# Fitting a nanobody loop to an antitoxin surface

Nonpolar side chains gain from being buried, while charged ones resist losing water unless they find a partner. This site on the antitoxin Xre/MbcA/ParS-like toxin-binding domain-containing protein from Gammaproteobacteria posed both demands, with leucines and isoleucines lying alongside glutamates and an arginine. All structures and binding effects described here were inferred by computation, and none was measured.

Target sequence: MNTVYSNRPVSEEVVAKALINTKKELELSNEVVGNIIGVNASTMSRIVKNGHIKNAKTLEASLLLIRVYRSLYAILGGSHEAMRHWLTSQNKHLHGIPILQLQEMVGLVNVVQYLDAMRGRA

Starting nanobody (VHH): DVQLVESGGGLVQAGGSLRVSCAASGRTSRLYAMGWFRQAPGKEREFVAAINLKDGSTYYADSVKGRFTISRDSAKNTVYLQMNSLKPEDTAVYYCAALIVNISGSLSRPSDYQYWGQGTQVTVSS

Folding the sequences together gives this model.
């Protein structure tokens, strides 16, 4: 078996495409997405342009944001307006506004866990 | 936790001027921007003007550029809309709005704003 990393470039491109789609469907700025995945807006712009995510921590955070999108999609019946509304509204269970919490590492994890629990009940 | 109160609306002749204001109270420290939207009877709410509270940048709808000026008094947490050269088509209920994060990169989308005032009527007679 060659290196795990020779197979990973295909996976990284798939993750980058899914991240770009998530950004597009939720109509999020490069700054907001960059804050969530731990890069600045210029790096996010390059990801959109080139379709590559090089950093392993950035890749992991991207997968978490993609999971947030997929969970919201499932819970809210595919309504992008409902998903954007959920992200920007005070949530009593999360004790804050989800889009602001997503921009912090602990907050990103907490939102993922909350939505996983909600999706498991649906 | 943020309350917005508009004031200063009224009836004015075409070509006249009017100033409306919006006082923000409560937990205002996290506000990123404040803006004005308007809604005429039977129409959708439309963007008028916004101000970025962090850097003071201002933004205007094309229909009001050169006639309207948005400004702020940060000491009072108040935003003003000076409306000059008013036209009958400016008649609407004017709403103050505030947002916490610039989610889309635009300040003109009503769906991005979390806090809204009750509105103040502006009527421009011909």
């Amino acid at each position: 078996m060659n290196t795990v990393y020779s197979n990973r470039p295909v996976s990284e491109e798939v993750v980058a495409k899914a991240l770009i789609n998530t950004k597009k469907e939720l109509e999020l700025s490069n700054e907001v997405v960059g804050n969530i995945i731990g890069v600045n807006a210029s790096t996010m712009s390059r990801i959109v342009k080139n379709g590559h995510i090089k950093n392993a921590k950035t890749l992991e955070a991207s997968l978490l944001l993609i999971r947030v999108y997929r969970s919201l999609y499932a819970i809210l019946g595919g309504s992008h307006e409902a998903m954007r509304h959920w992200l920007t509204s005070q949530n009593k269970h999360l004790h804050g506004i989800p889009i602001l919490q997503l921009q912090e590492m602990v907050g990103l994890v907490n939102v993922v866990q909350y939505l996983d629990a909600m999706r498991g009940r649906a | 936790d943020v309350q917005l109160v508009e004031s200063g609306g009224g009836l004015v002749q075409a070509g006249g001027s009017l100033r409306v204001s919006c006082a923000a109270s409560g937990r205002t420290s996290r506000l990123y921007a404040m803006g004005w939207f308007r809604q005429a009877p039977g129409k959708e709410r439309e963007f008028v003007a916004a101000i970025n509270l962090k850097d003071g940048s201002t933004y205007y709808a094309d229909s009001v550029k050169g006639r309207f000026t948005i400004s702020r008094d940060s000491a009072k947490n108040t935003v003003y809309l000076q409306m000059n050269s008013l036209k009958p088509e400016d008649t609407a209920v004017y709403y103050c709005a505030a947002l916490i994060v610039n989610i889309s990169g635009s300040l003109s989308r009503p769906s991005d704003y979390q806090y809204w005032g009750q509105g103040t009527q502006v009527t421009v007679s011909s």

Residues are numbered sequentially along each chain, without an antibody numbering scheme.

The starting binder engaged the target through CDR3, its third complementarity-determining loop. Binder I100 rested on target I97, binder V101 on target I99 and L100, and binder Q114 on target T88. Binder I103 lay against target L28, T88 and I99 and shared a backbone hydrogen bond with target S29. Salt bridges joined binder R109 to target E27 and binder D112 to target R84.

Each design was made from, and compared with, the best one so far, called the template. All substitutions were in the binder.

## 1. I100V+G105Q

I100V+G105Q was predicted to be deleterious. The pair shortened the side chain resting on target I97 and replaced a CDR3 glycine that grazed target S29. No reliable complex emerged, and the two effects could not be separated.

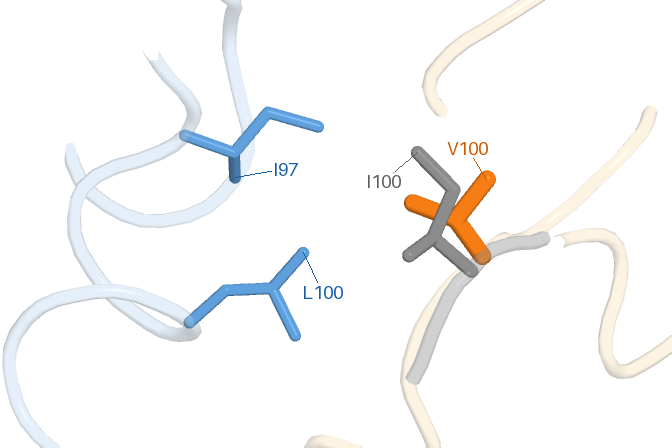
Binder I100V near target I97 and L100, with the old side chain gray, the new one orange and target residues blue. These views use one predicted model apiece and draw its polar contacts as dashes; the text counts only contacts that most of the models share.

## 2. L99S+I103P

With L99S+I103P, computed binding went down. Binder L99 had no consistent target contact, whereas I103 supplied both packing and the backbone bond to target S29. Proline restricts the backbone and lacks an amide hydrogen, which might explain why the binder could not be placed reliably, although L99S may also have contributed.

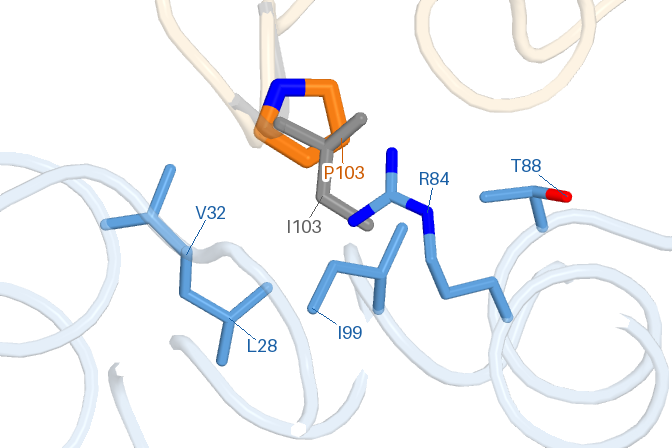
Binder I103P among target L28, V32, R84, T88 and I99.

## 3. D112W

D112W was predicted to be neutral. The salt bridge to target R84 gave way to tryptophan packing against target E27, R84 and T88, and the binder shifted. Its N102 gained hydrogen bonds to target S29 and E31, but its V101 left target L100, and its I103 lost target L28 and the S29 bond. Gains and losses apparently cancelled, and the template was kept.

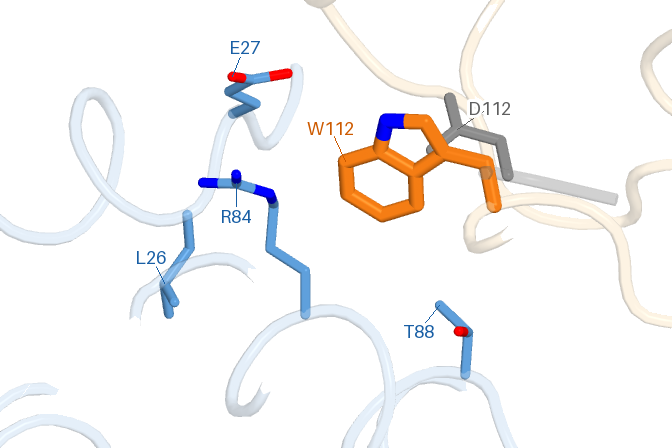
Binder D112W beside target L26, E27, R84 and T88.

## 4. D112F

Predicted binding was weaker with D112F. Phenylalanine also removed the charge that paired with target R84, but this time no dependable binding arrangement was found. Perhaps its smaller ring could not compensate as tryptophan had.

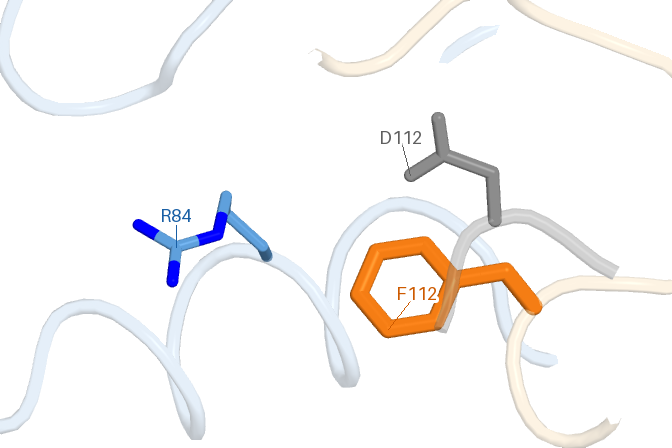
Binder D112F next to target R84.

## 5. G105A

G105A was predicted to diminish binding. The glycine had only brushed target S29, yet one added methyl group left the complex uncertain. Since the design containing G105Q also fared worse, the loop may need glycine's small size or backbone freedom here.

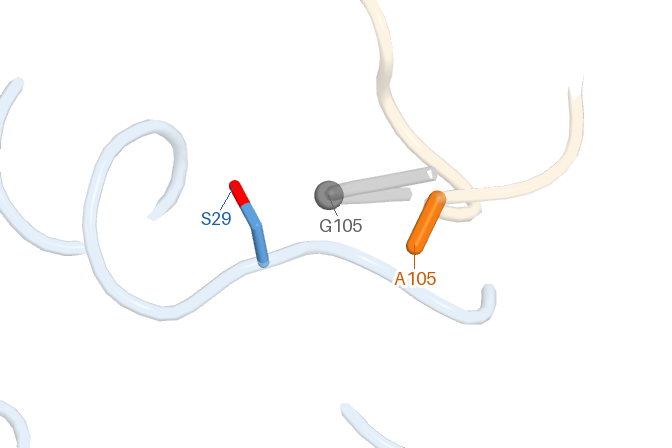
Binder G105A near target S29.

## 6. S111N

S111N left computed binding about the same. This CDR3 serine skimmed target E81 and R84, while asparagine skimmed only E81. Exchanging small polar residues at the rim probably altered little, and the starting sequence remained the template.

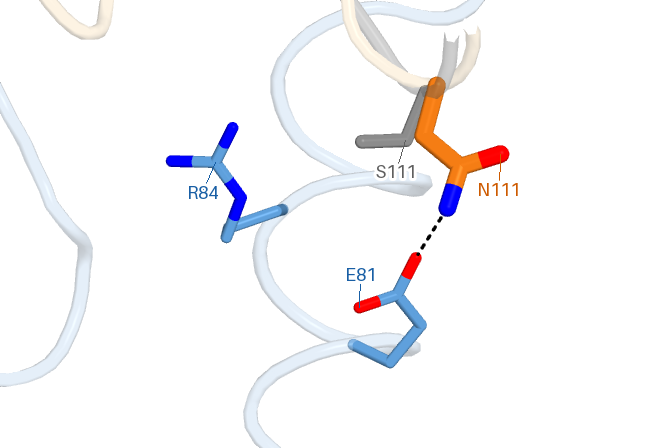
Binder S111N with target E81 and R84.

## 7. I100F+R109N

Computed binding went down with I100F+R109N. A bulky ring replaced the isoleucine on target I97, and a neutral amide replaced the charge paired with target E27. Either crowding or the missing salt bridge could explain the lack of a convincing complex.

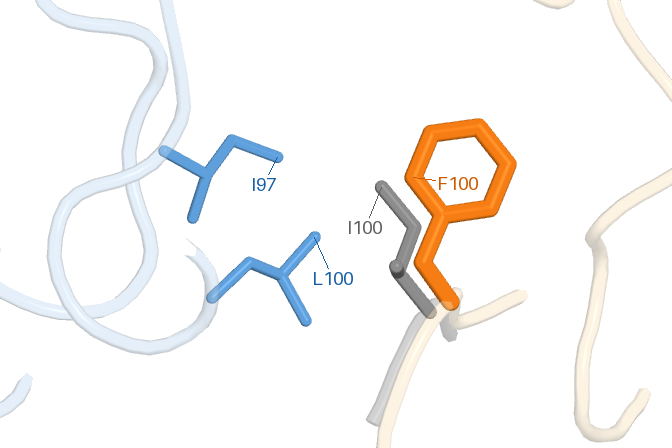
Binder I100F, laid onto the template's pose, near target I97 and L100.

## 8. I100V+V101A

I100V+V101A was predicted to boost binding greatly. Binder V100 lay against both I97 and L100 of the target, where isoleucine had engaged only I97. Binder A101 gave up valine's packing against target I99 and L100 and only grazed target V32, L100 and Q103.

Elsewhere, binder N102 gained hydrogen bonds to target S29 and E31, binder Q114 moved its packing from target T88 to I97, and binder I103 lost target L28. Smaller side chains may have let the loop settle where its polar groups found partners. Neither substitution was tested alone, so the credit belonged to the pair. This design became the template.

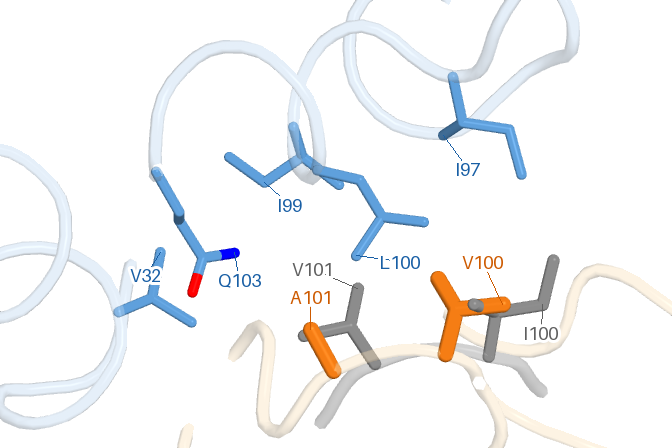
Binder I100V+V101A with target V32, I97, I99, L100 and Q103.

## 9. Y32N+N102T

Y32N+N102T was predicted to be strongly deleterious. Binder Y32, in CDR1, had lightly met target E31, while binder N102 had hydrogen-bonded to target S29 and E31. The variant had no well-defined placement. Threonine's shorter, branched side chain may have disturbed those bonds, but losing the tyrosine could also have been responsible.

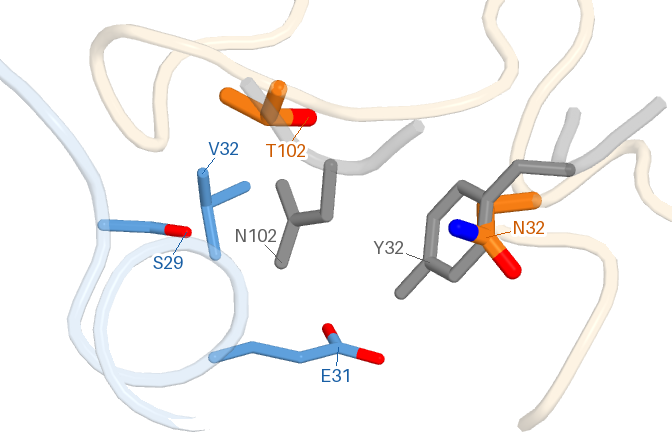
Binder Y32N+N102T near target S29, E31 and V32.

## 10. R109L

Predicted binding was far weaker with R109L. Arginine had paired with target E27 while sitting near the positive charge of target R84. Leucine removed both attraction and possible repulsion, and no trustworthy complex remained, suggesting that the attraction mattered more.

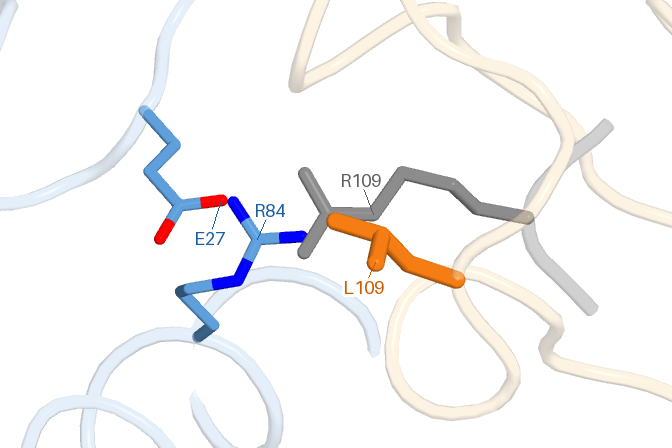
Binder R109L with target E27 and R84.

## 11. Y32L

Y32L sent computed binding sharply down. The binder's position became uncertain, which tyrosine's faint contact with target E31 did not explain. The ring may have supported the binder's own loops.

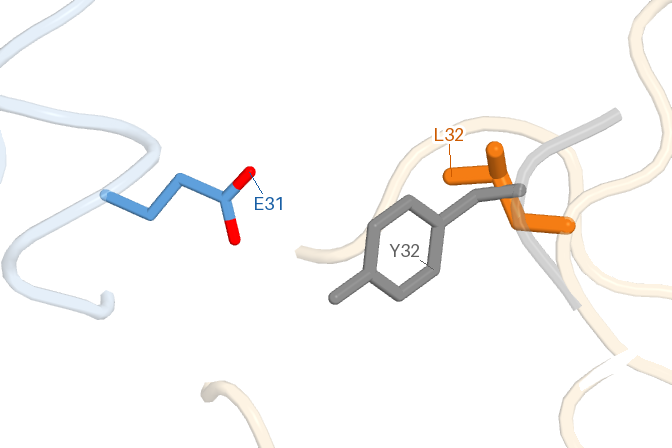
Binder Y32L beside target E31.

## 12. N102G+I103M

N102G+I103M was predicted to diminish binding severely. Both original residues had made backbone hydrogen bonds with target S29, with N102 also bonding to target E31 and I103 resting against target T88 and I99. Glycine removed the side-chain amide, and methionine replaced a branched side chain with a flexible one. Together they may have loosened this segment, as no clear binding mode appeared.

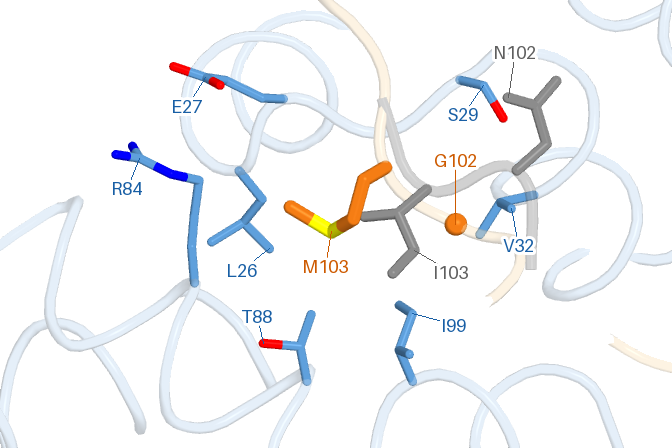
Binder N102G+I103M amid target residues including S29, V32, T88 and I99.

## 13. Y32E+R109P

With Y32E+R109P, predicted binding was much weaker. Glutamate introduced a negative charge at a position near target E31, while proline removed the partner of target E27 and constrained CDR3. The complex could not be modelled reliably. Both positions had already been sensitive to leucine, so losing the original side chains may have been enough.

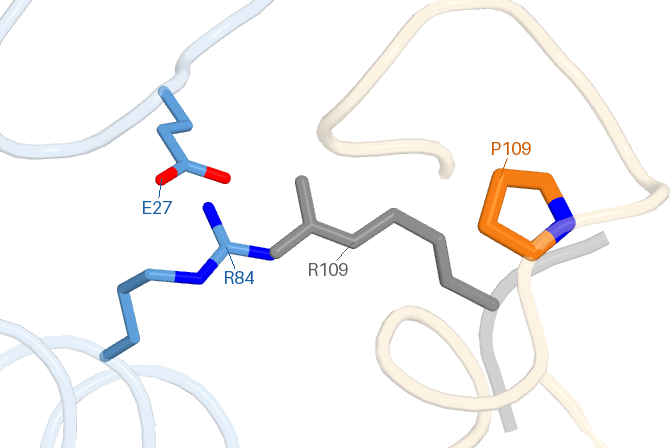
Binder R109P near target E27 and R84.

## 14. Q114L

Q114L was predicted to be highly deleterious. In the template, glutamine lay against target I97 and hydrogen-bonded to the backbone of target T88. Leucine offers nonpolar surface but cannot make that bond, a plausible reason why no credible complex was found.

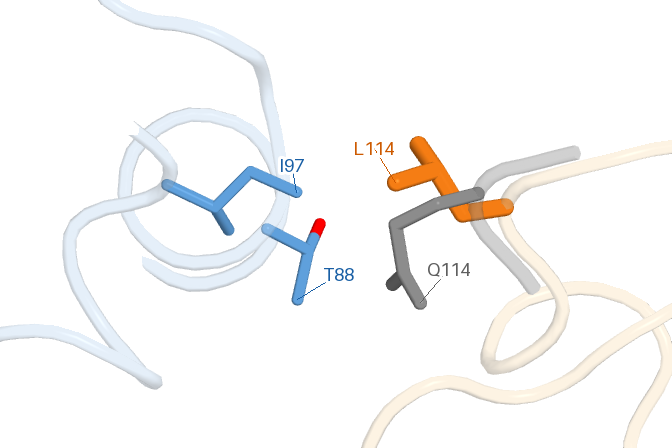
Binder Q114L beside target T88 and I97.

## 15. N102R+Q114Y

Computed binding went down steeply with N102R+Q114Y. Larger side chains replaced the amides that had bonded to target E31 and T88, and the binder's orientation became unclear. Arginine could in principle pair with E31, so fit may have mattered more than charge, although Q114Y alone might have caused the loss.

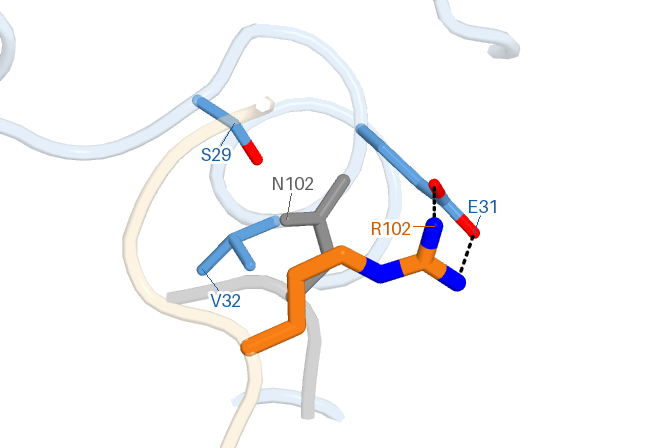
Binder N102R with target S29, E31 and V32.

## 16. S104Y

S104Y made predicted binding far weaker. This CDR3 serine had been just within reach of target E27, S29 and R84. The variant yielded no dependable complex, perhaps because a large ring crowded the neighboring hydrogen bonds and salt bridges.

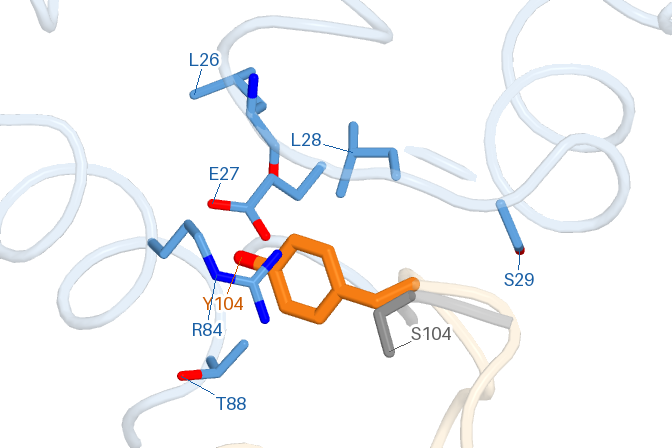
Binder S104Y, laid onto the template's pose, among target residues including E27, S29 and R84.

## 17. L99M

L99M was predicted to be beneficial. Neither leucine nor methionine at this CDR3 position contacted the target consistently, so direct contacts did not explain the gain. Methionine may have helped the loop pack against the rest of the nanobody. The substitution was kept.

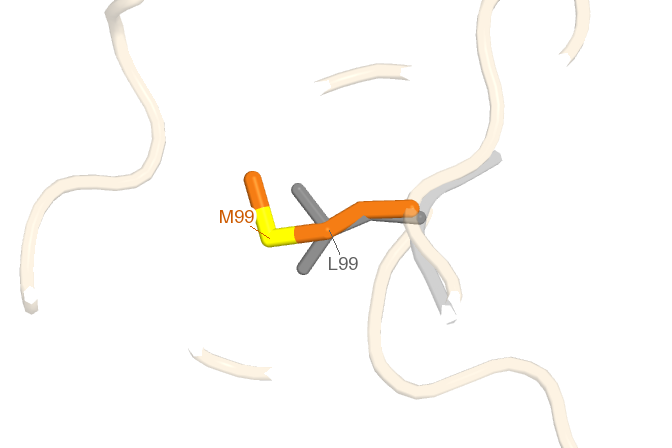
Binder L99M, with no target residue close enough to be drawn.

## What the predictions favored

The best design overall carried L99M+I100V+V101A. Its predicted binding was far stronger than that of the starting nanobody, and its interface was modelled with moderate confidence.

Final sequence: DVQLVESGGGLVQAGGSLRVSCAASGRTSRLYAMGWFRQAPGKEREFVAAINLKDGSTYYADSVKGRFTISRDSAKNTVYLQMNSLKPEDTAVYYCAAMVANISGSLSRPSDYQYWGQGTQVTVSS

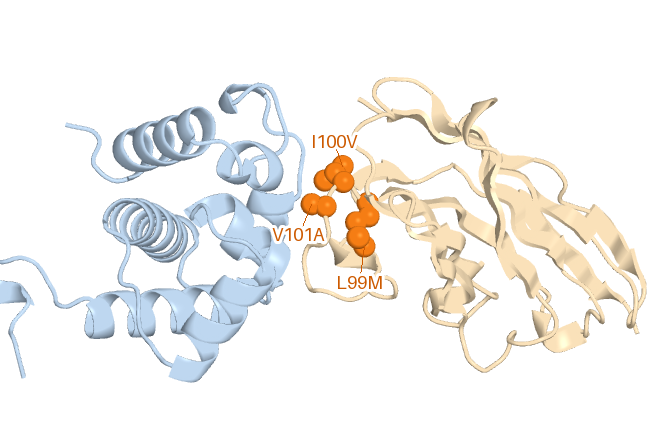
The final complex, with the target pale blue, the binder pale orange and side chains that differ from the start as orange spheres.

The predictions favored a CDR3 that combined compact nonpolar contacts with well-placed polar groups. Binder V100 covered target I97 and L100, accompanied by a small alanine at 101 and, without steady target contact, methionine at 99. An asparagine at binder 102 bonded to target S29 and E31, and a branched isoleucine at 103 rested on target T88 while its backbone bonded to S29. A positive charge at binder 109 met target E27, a negative one at 112 met target R84, and glutamine at 114 lay against target I97.

The predictions disfavored replacing binder Y32, R109 or Q114 with leucine, putting a bulky ring at 104, or adding a side chain at 105. Aromatic residues at 112 were neutral at best. Designs altering binder 102 or 103 also fared worse, though always with a second substitution present. Overall, the computed preference was for small side chains over the target's nonpolar patch, with the surrounding hydrogen bonds and salt bridges preserved.